# Fitting a nanobody to a cupin-fold mannose-6-phosphate isomerase

The target was a mannose-6-phosphate isomerase of the cupin superfamily from Actinomycetota, or possibly one domain of that protein. The site spanned several strands and nearby loops, where prolines and aliphatic side chains lay among polar and charged ones. The binder was a nanobody of 113 residues.

Target sequence: MGQTPQAPSLLIRPSEVEPFDRGEGIVTLPMVGKWNSTQSSVTTGVTSFAPGTGIPLHSHNVDECVLVLEGEATVTIGEDEFDVDAGVNTWVPAGVPHRFVNRGDSLMRIFWIYGGLQVTRTITATGQTFEHLSAHDRQ

Starting nanobody: QVQLVESGGGLVQPGRSLRLSCAASGYTGILLLMAWYRQAPGKQRELVASITSGGGTYYADSVKGRFTISRDNGKNTVYLQMNSLKPEDTAVYYCNVVEFGYWGQGTQVTVSS

Computed backbone of the complex, before any changes:
Amino acid sequence: MGQTPQAPSLLIRPSEVEPFDRGEGIVTLPMVGKWNSTQSSVTTGVTSFAPGTGIPLHSHNVDECVLVLEGEATVTIGEDEFDVDAGVNTWVPAGVPHRFVNRGDSLMRIFWIYGGLQVTRTITATGQTFEHLSAHDRQ
Amino acid sequence: QVQLVESGGGLVQPGRSLRLSCAASGYTGILLLMAWYRQAPGKQRELVASITSGGGTYYADSVKGRFTISRDNGKNTVYLQMNSLKPEDTAVYYCNVVEFGYWGQGTQVTVSS
Repeated sequence: MGQTPQAPSLLIRPSEVEPFDRGEGIVTLPMVGKWNSTQSSVTTGVTSFAPGTGIPLHSHNVDECVLVLEGEATVTIGEDEFDVDAGVNTWVPAGVPHRFVNRGDSLMRIFWIYGGLQVTRTITATGQTFEHLSAHDRQ
Repeated sequence: QVQLVESGGGLVQPGRSLRLSCAASGYTGILLLMAWYRQAPGKQRELVASITSGGGTYYADSVKGRFTISRDNGKNTVYLQMNSLKPEDTAVYYCNVVEFGYWGQGTQVTVSS
């Protein structure tokens, strides 16, 4: 009796992905996640922000790593605020409030990784929790 | 695969107008966020305008009031109407599909007397 085979690998080209319109000039390409893997230990994607856009301060049930792919952003982590640009990485532990805001005059783009397949978003101002990329992420 | 083809560039005198087009092919859905950038010699590429599939727009301050971005979702085509052109508008203009990160080859706009 052999071990269960390793999960199949994924190669995902951007145009193969159904983009998620977050509204107000924010769009997400969901890459790896519960929609195309039952065995992944991570959820990943790319989010693009038009100038002047951002999402509310929030936290997740899992850790998040982000790489800024292009542009400039203001990042809030807990009570700290940072100006960042392409190449910067963040790590935000589960439960820690954070946000990215594009206060610049160009597009900003991030690659993100969550440490699990069952990912939630808790809005800090209201305390309400929703599934990541649910209808509540469309504004 | 998505391909972007810009057209409509040229040489014009100051004060004149041009209309740029960017046609996207190889994608059957609606593109959510499309943009025009420009790059003058020796300068960094800068965002000129963007438009969402719902019609929301952004304009750089340098072109606000003179340029208008629009789109035809049925054709996956974005346009840039450029009025009251100035020599400082001289650049290569690029179309960009924001969510996929695809770029066109660019079209030259030269504003010169």

All the structures and binding outcomes described here were computed, and none was measured. Residues are numbered sequentially along each chain, without an antibody numbering scheme.

In the starting model, the nanobody used all three of its binding loops, the CDRs. L32 of CDR1 and the stretch from V98 to F100 of CDR3 covered the target's surface around P19, V27 and L107. Y58 of CDR2, with the framework residues Y37 and L47, met the target around P51, S106 and L107. Each variant was made from the best design so far and compared with it.

## CDR3 and CDR1 against the target's strands

As a result of F100R in the binder's CDR3, predicted affinity fell sharply. The phenylalanine had rested against the target's P14, S15, P19 and L29, and with arginine there was no reliable placement of the nanobody. Proline rings and a leucine make a good surface for an aromatic ring, but they probably offered little to repay stripping water from a charged group. F100 stayed.

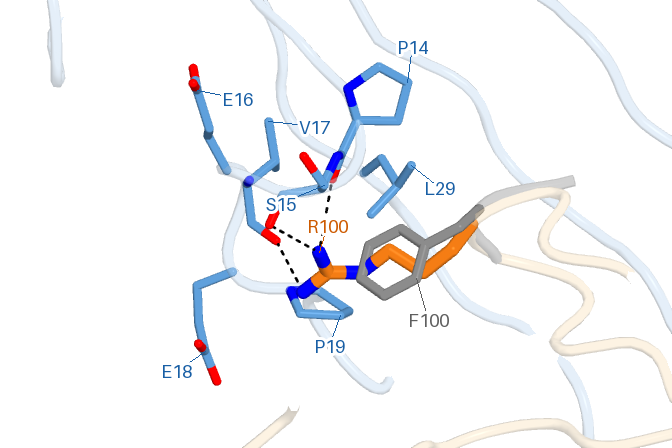
F100R beside the target's P14, S15, P19 and L29, with the old side chain in gray, the new one in orange and target residues in blue. In every panel, a dashed line is a polar contact in that particular model; only those that persist from model to model count as bonds in the text.

L32M, in CDR1, was predicted to make the nanobody a looser binder than the starting design. Methionine met the same target residues as leucine had: P19, D21 and V27. Elsewhere, binder Y27 reached target S15 and binder L47 reached target L107, while binder E99 lost target P19. These shifts did not clearly explain the decline, though the more flexible methionine may have cost more to hold in place. Leucine was kept.

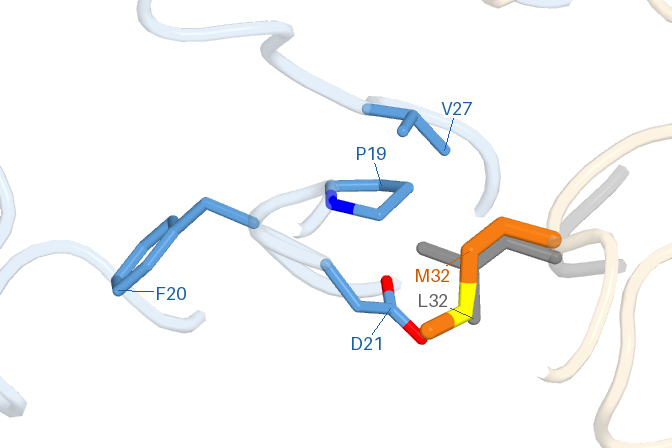
L32M with the target's P19, F20, D21 and V27.

The V98I variant was one to drop, with far worse modelled binding. In CDR3, the valine had leaned on the target's L107 while its backbone formed a hydrogen bond to the target's R109. Isoleucine is only one carbon larger, yet the bound arrangement became uncertain. One plausible reading is that there was too little room for that carbon without displacing the backbone.

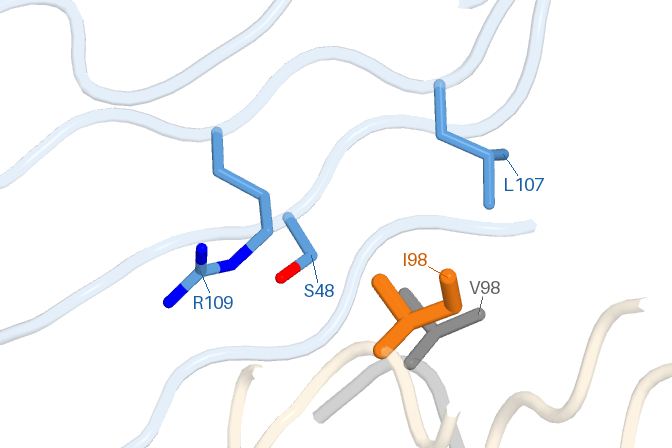
V98I with the target's S48, L107 and R109.

E99W, at the next position in the binder, was expected to lower affinity greatly and was discarded. The glutamate had lain against the target's P19 and V27, whereas the tryptophan variant had no dependable fit. Such nonpolar neighbours might seem to invite a greasier residue, but a rigid double ring may have been the wrong shape to replace a slender, flexible chain.

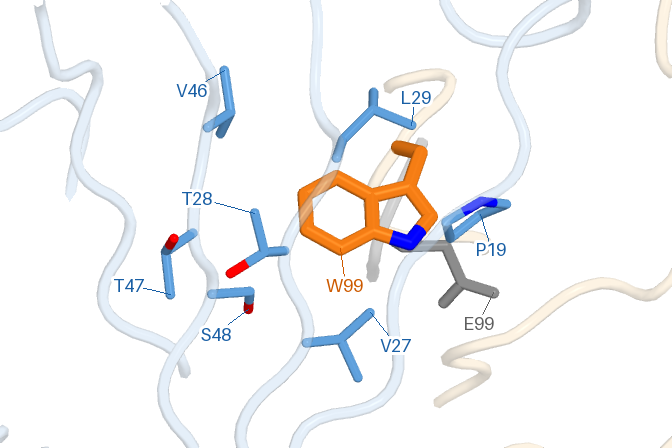
E99W among the target's P19, V27, L29, V46 and S48.

The binder was next altered by E99S, and its predicted grip loosened severely. Serine was probably too short to cover the target's P19 and V27 as glutamate had, and no convincing complex emerged. With both a larger and a smaller replacement faring badly, the position appeared to favor glutamate's reach, its charge, or both. E99 remained.

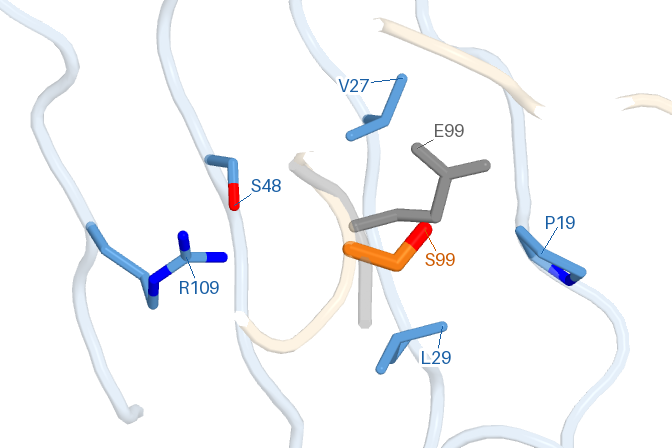
E99S, laid onto the earlier design's pose, near the target's P19, V27, L29, S48 and R109.

My read on L33K, in CDR1, was a large loss in predicted affinity. The leucine had only grazed the target's G25, V27, A50 and L107, yet the lysine variant could not be placed with any certainty. Those light contacts hardly accounted for so large an effect. Their uncharged surroundings may have been inhospitable to lysine, or leucine may have helped shape the loop.

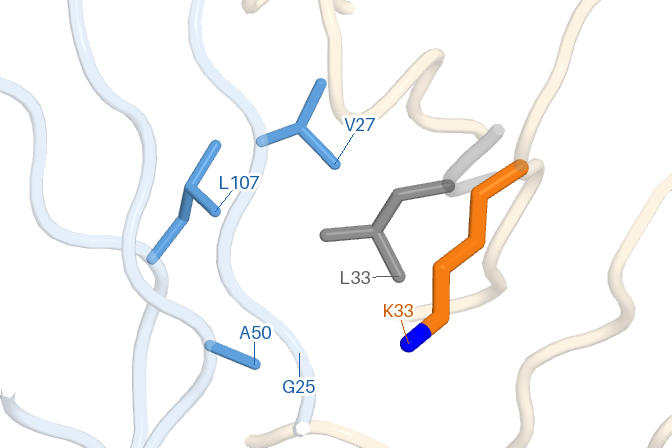
L33K with the target's G25, V27, A50 and L107.

With the opposite charge, L33E, computed affinity also decreased steeply. Leucine's light touch on the target again gave way to an unresolved binding mode. Since neither sign of charge was tolerated, the likelier problem was the loss of a hydrophobic side chain, and L33 was retained.

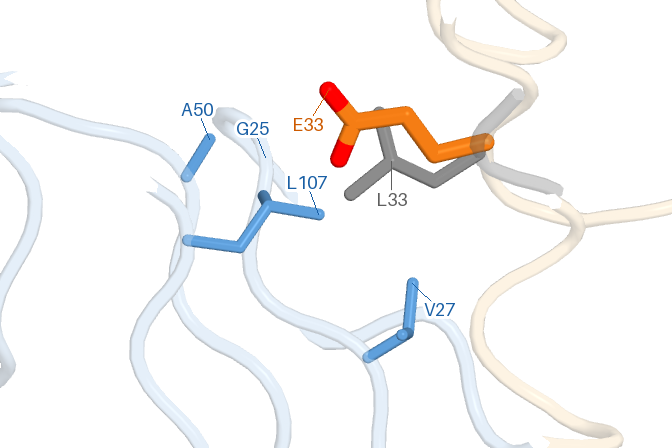
L33E, laid onto the earlier design's pose, near the target's G25, V27, A50 and L107.

## Side-chain packing from CDR2 and CDR3

Y58V and F100D together were predicted to make a far looser binder, and both were rejected. The binder's Y58 had covered the target's P51, and its F100 the patch around P14, P19 and L29. Without the two rings, the model gave no trustworthy complex. Aspartate seemed as ill suited to that patch as arginine, but the damage could not be divided between the changes.

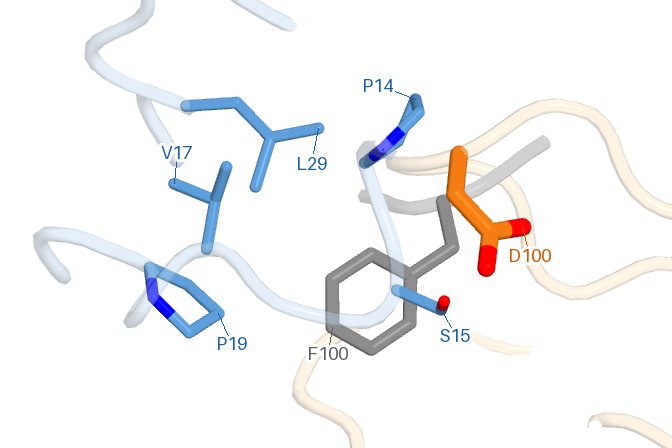
F100D with the target's P14, S15, V17, P19 and L29.

The Y58L variant was dropped, as it bound less well in the prediction. Tyrosine had sat against the target's P51, and with leucine the nanobody's position was in doubt. Flat aromatic faces stack well on proline rings, so hydrophobicity alone was probably not enough at this CDR2 position.

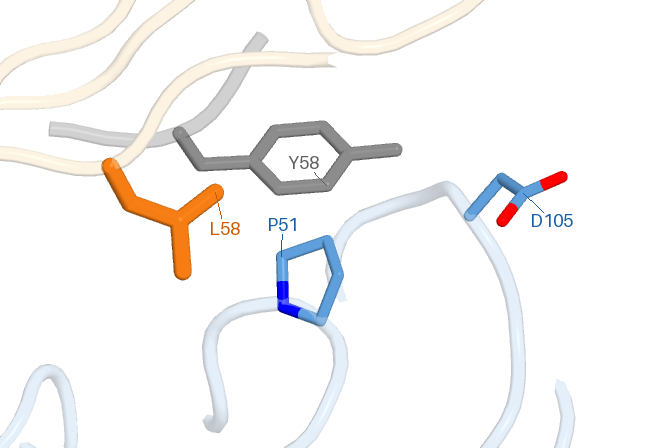
Y58L with the target's P51 and D105.

Combining V98W and E99W in the binder was expected to lower affinity drastically. The original pair had engaged the target's L107, R109, P19 and V27, and the double tryptophan found no clear seat. Crowding would fit the earlier results of enlarging either residue, although V98W was not tested alone. The starting nanobody remained the best design so far.

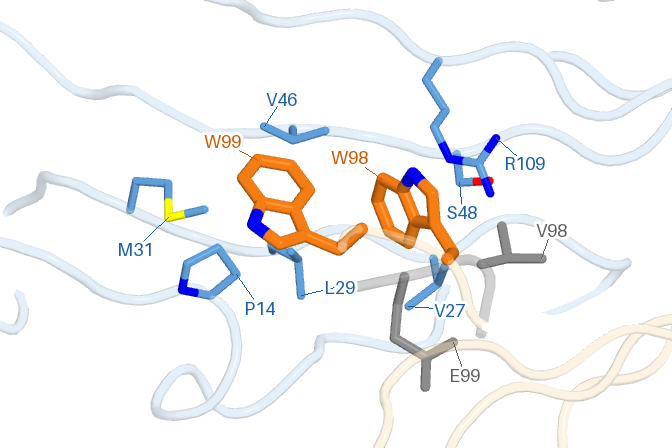
V98W and E99W with target residues including V27, L29, V46, S48 and R109.

## In and around the contact loops

The binder was altered by M34V, at the end of CDR1, and its modelled grip on the target tightened. Neither methionine nor valine made a lasting contact with the target, but the binder's S53 gained a hydrogen bond to the target's D21. This position usually points into a nanobody's core, so the smaller, branched side chain may have let the adjacent loops settle differently. M34V was carried forward.

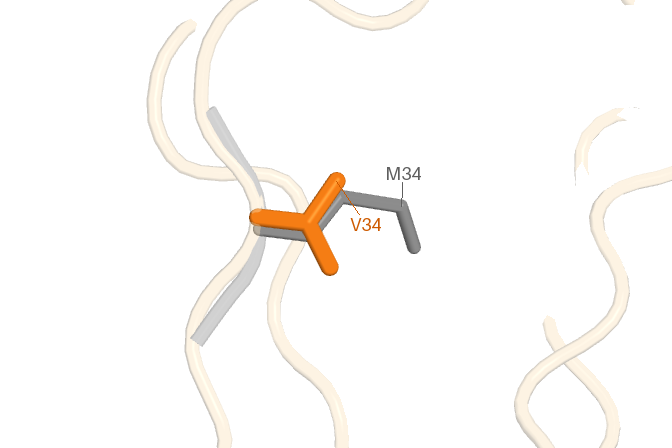
M34V in the binder, with no target residue close enough to be drawn.

My read on F100V with Y102V, both in CDR3, was a heavy loss in computed affinity. In the best design so far, F100 still covered the target's P14, S15, P19 and L29, while Y102 lay against S15 and hydrogen-bonded to it. The variant had no well-defined bound position. Valine lacks both the reach of these rings and tyrosine's hydroxyl, so either change could have been responsible. Neither was kept.

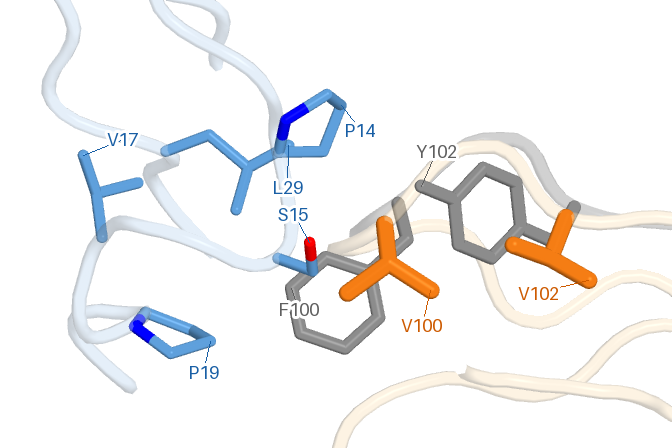
F100V and Y102V with the target's P14, S15, V17, P19 and L29.

As a result of T52S and G54D in CDR2, predicted affinity increased. Binder residue 52 merely brushed the target's G25, whether as threonine or serine. At position 54, glycine had made no consistent contact, whereas aspartate formed a hydrogen bond to the backbone of the target's E24. A backbone amide can partner a carboxylate even when its own residue is acidic. That bond was an appealing explanation, but the changes arrived together and neither could claim the gain alone. Both joined M34V in the best design so far.

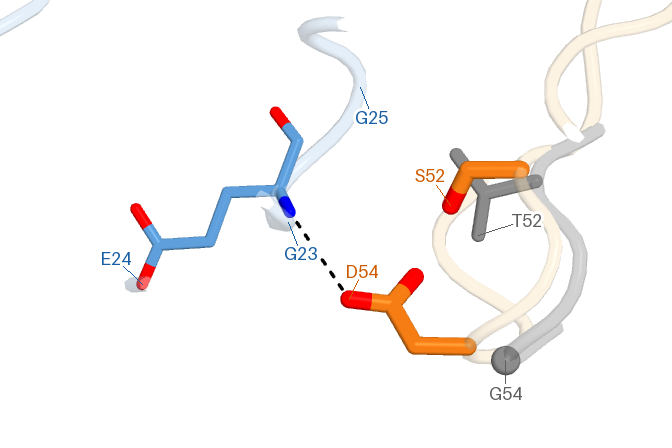
G54D and T52S with the target's G23, E24 and G25.

D54G in CDR2 with Y102G in CDR3 left the binder, by prediction, neither appreciably tighter nor looser. The hydrogen bond to the target's E24 disappeared, as did Y102's contact with the target's P14 and S15, which by then was faint. Binder L33 shifted from target V27 to A50, binder A35 took over target L107 from V98, and binder Y37 gained a hydrogen bond to target S106. Binder F100 also lost target S15.

These gains and losses may have balanced out, or the two side chains may have contributed little. Either way, the bond to E24 did not look indispensable. With no advantage to the variant, D54 and Y102 stayed.

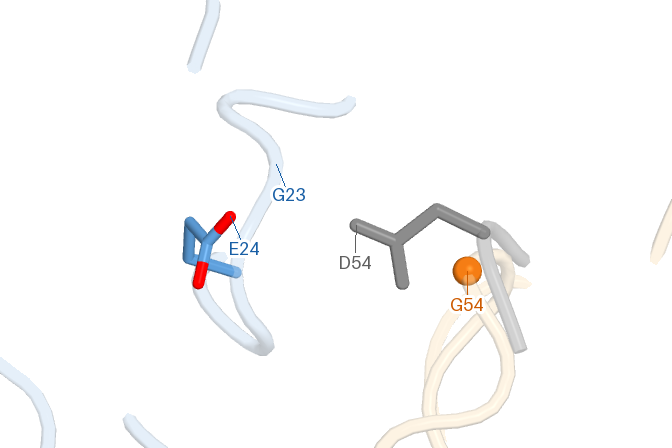
D54G with the target's G23 and E24.

The G101F variant, in CDR3, was a keeper, predicted to bind the target better. Glycine had made no stable contact, while the new ring settled against the target's P14, L29, V46 and R109. The first three are nonpolar, and arginine offers a hydrocarbon stem and a flat end group, so burying this surface probably drove the gain.

The neighbours adjusted as well. Binder V98 picked up target V27 and S48, binder L33 moved from target V27 to A50, and binder F100 gave up target S15 and P19. F101 appeared to have taken over part of F100's role.

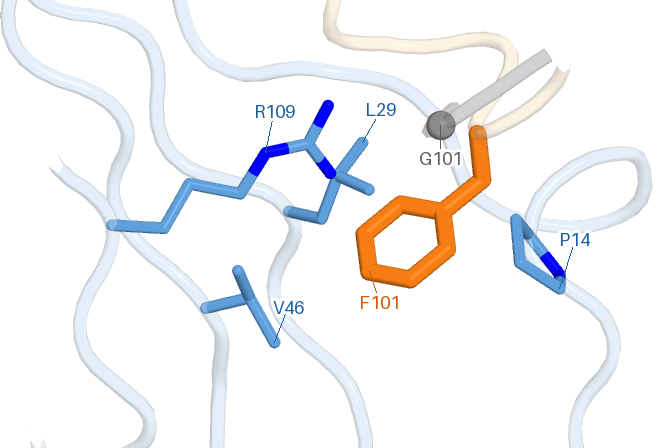
G101F with the target's P14, L29, V46 and R109.

## The interface as a whole

The best design overall carried M34V, T52S, G54D and G101F. Its predicted binding was far better than that of the starting nanobody, and its interface was modelled with confidence.

Final nanobody: QVQLVESGGGLVQPGRSLRLSCAASGYTGILLLVAWYRQAPGKQRELVASISSDGGTYYADSVKGRFTISRDNGKNTVYLQMNSLKPEDTAVYYCNVVEFFYWGQGTQVTVSS

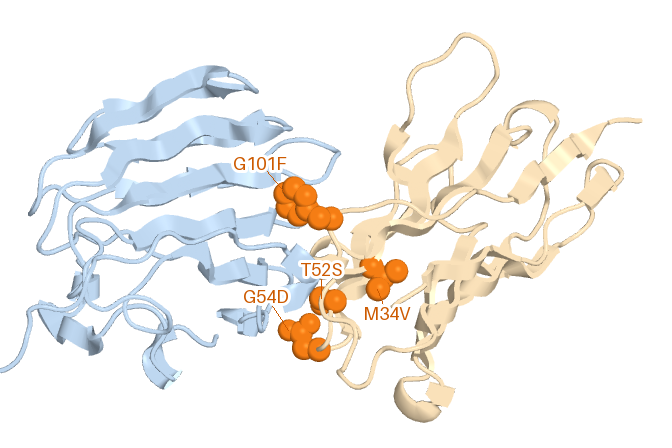
The final complex, with the target in pale blue, the binder in pale orange and the side chains that differ from the start as orange spheres.

The predictions favored an aromatic ring from CDR3 on the target's patch around P14 and L29, supplied first by F100 and in the final design by F101. Beside it, they favored a compact valine at binder position 98 and glutamate at 99, against the target's V27, S48 and P19. In CDR1, leucine suited both position 32, over the target's P19, D21 and V27, and position 33, next to A50. The binder's Y58 did better than leucine on the target's P51, while the framework's Y37 and L47, which were never varied, covered the area around the target's S106 and L107.

Short polar side chains in CDR2 complemented this packing, with S53 bonding to the target's D21 and D54 to the backbone of E24, though the latter bond seemed optional. Away from the contact surface, valine was preferred to methionine at binder position 34. The predictions argued against a charge at binder position 33 or 100, extra bulk at 98, a much larger or smaller residue at 99, and trading the interface's aromatic rings for smaller aliphatic side chains.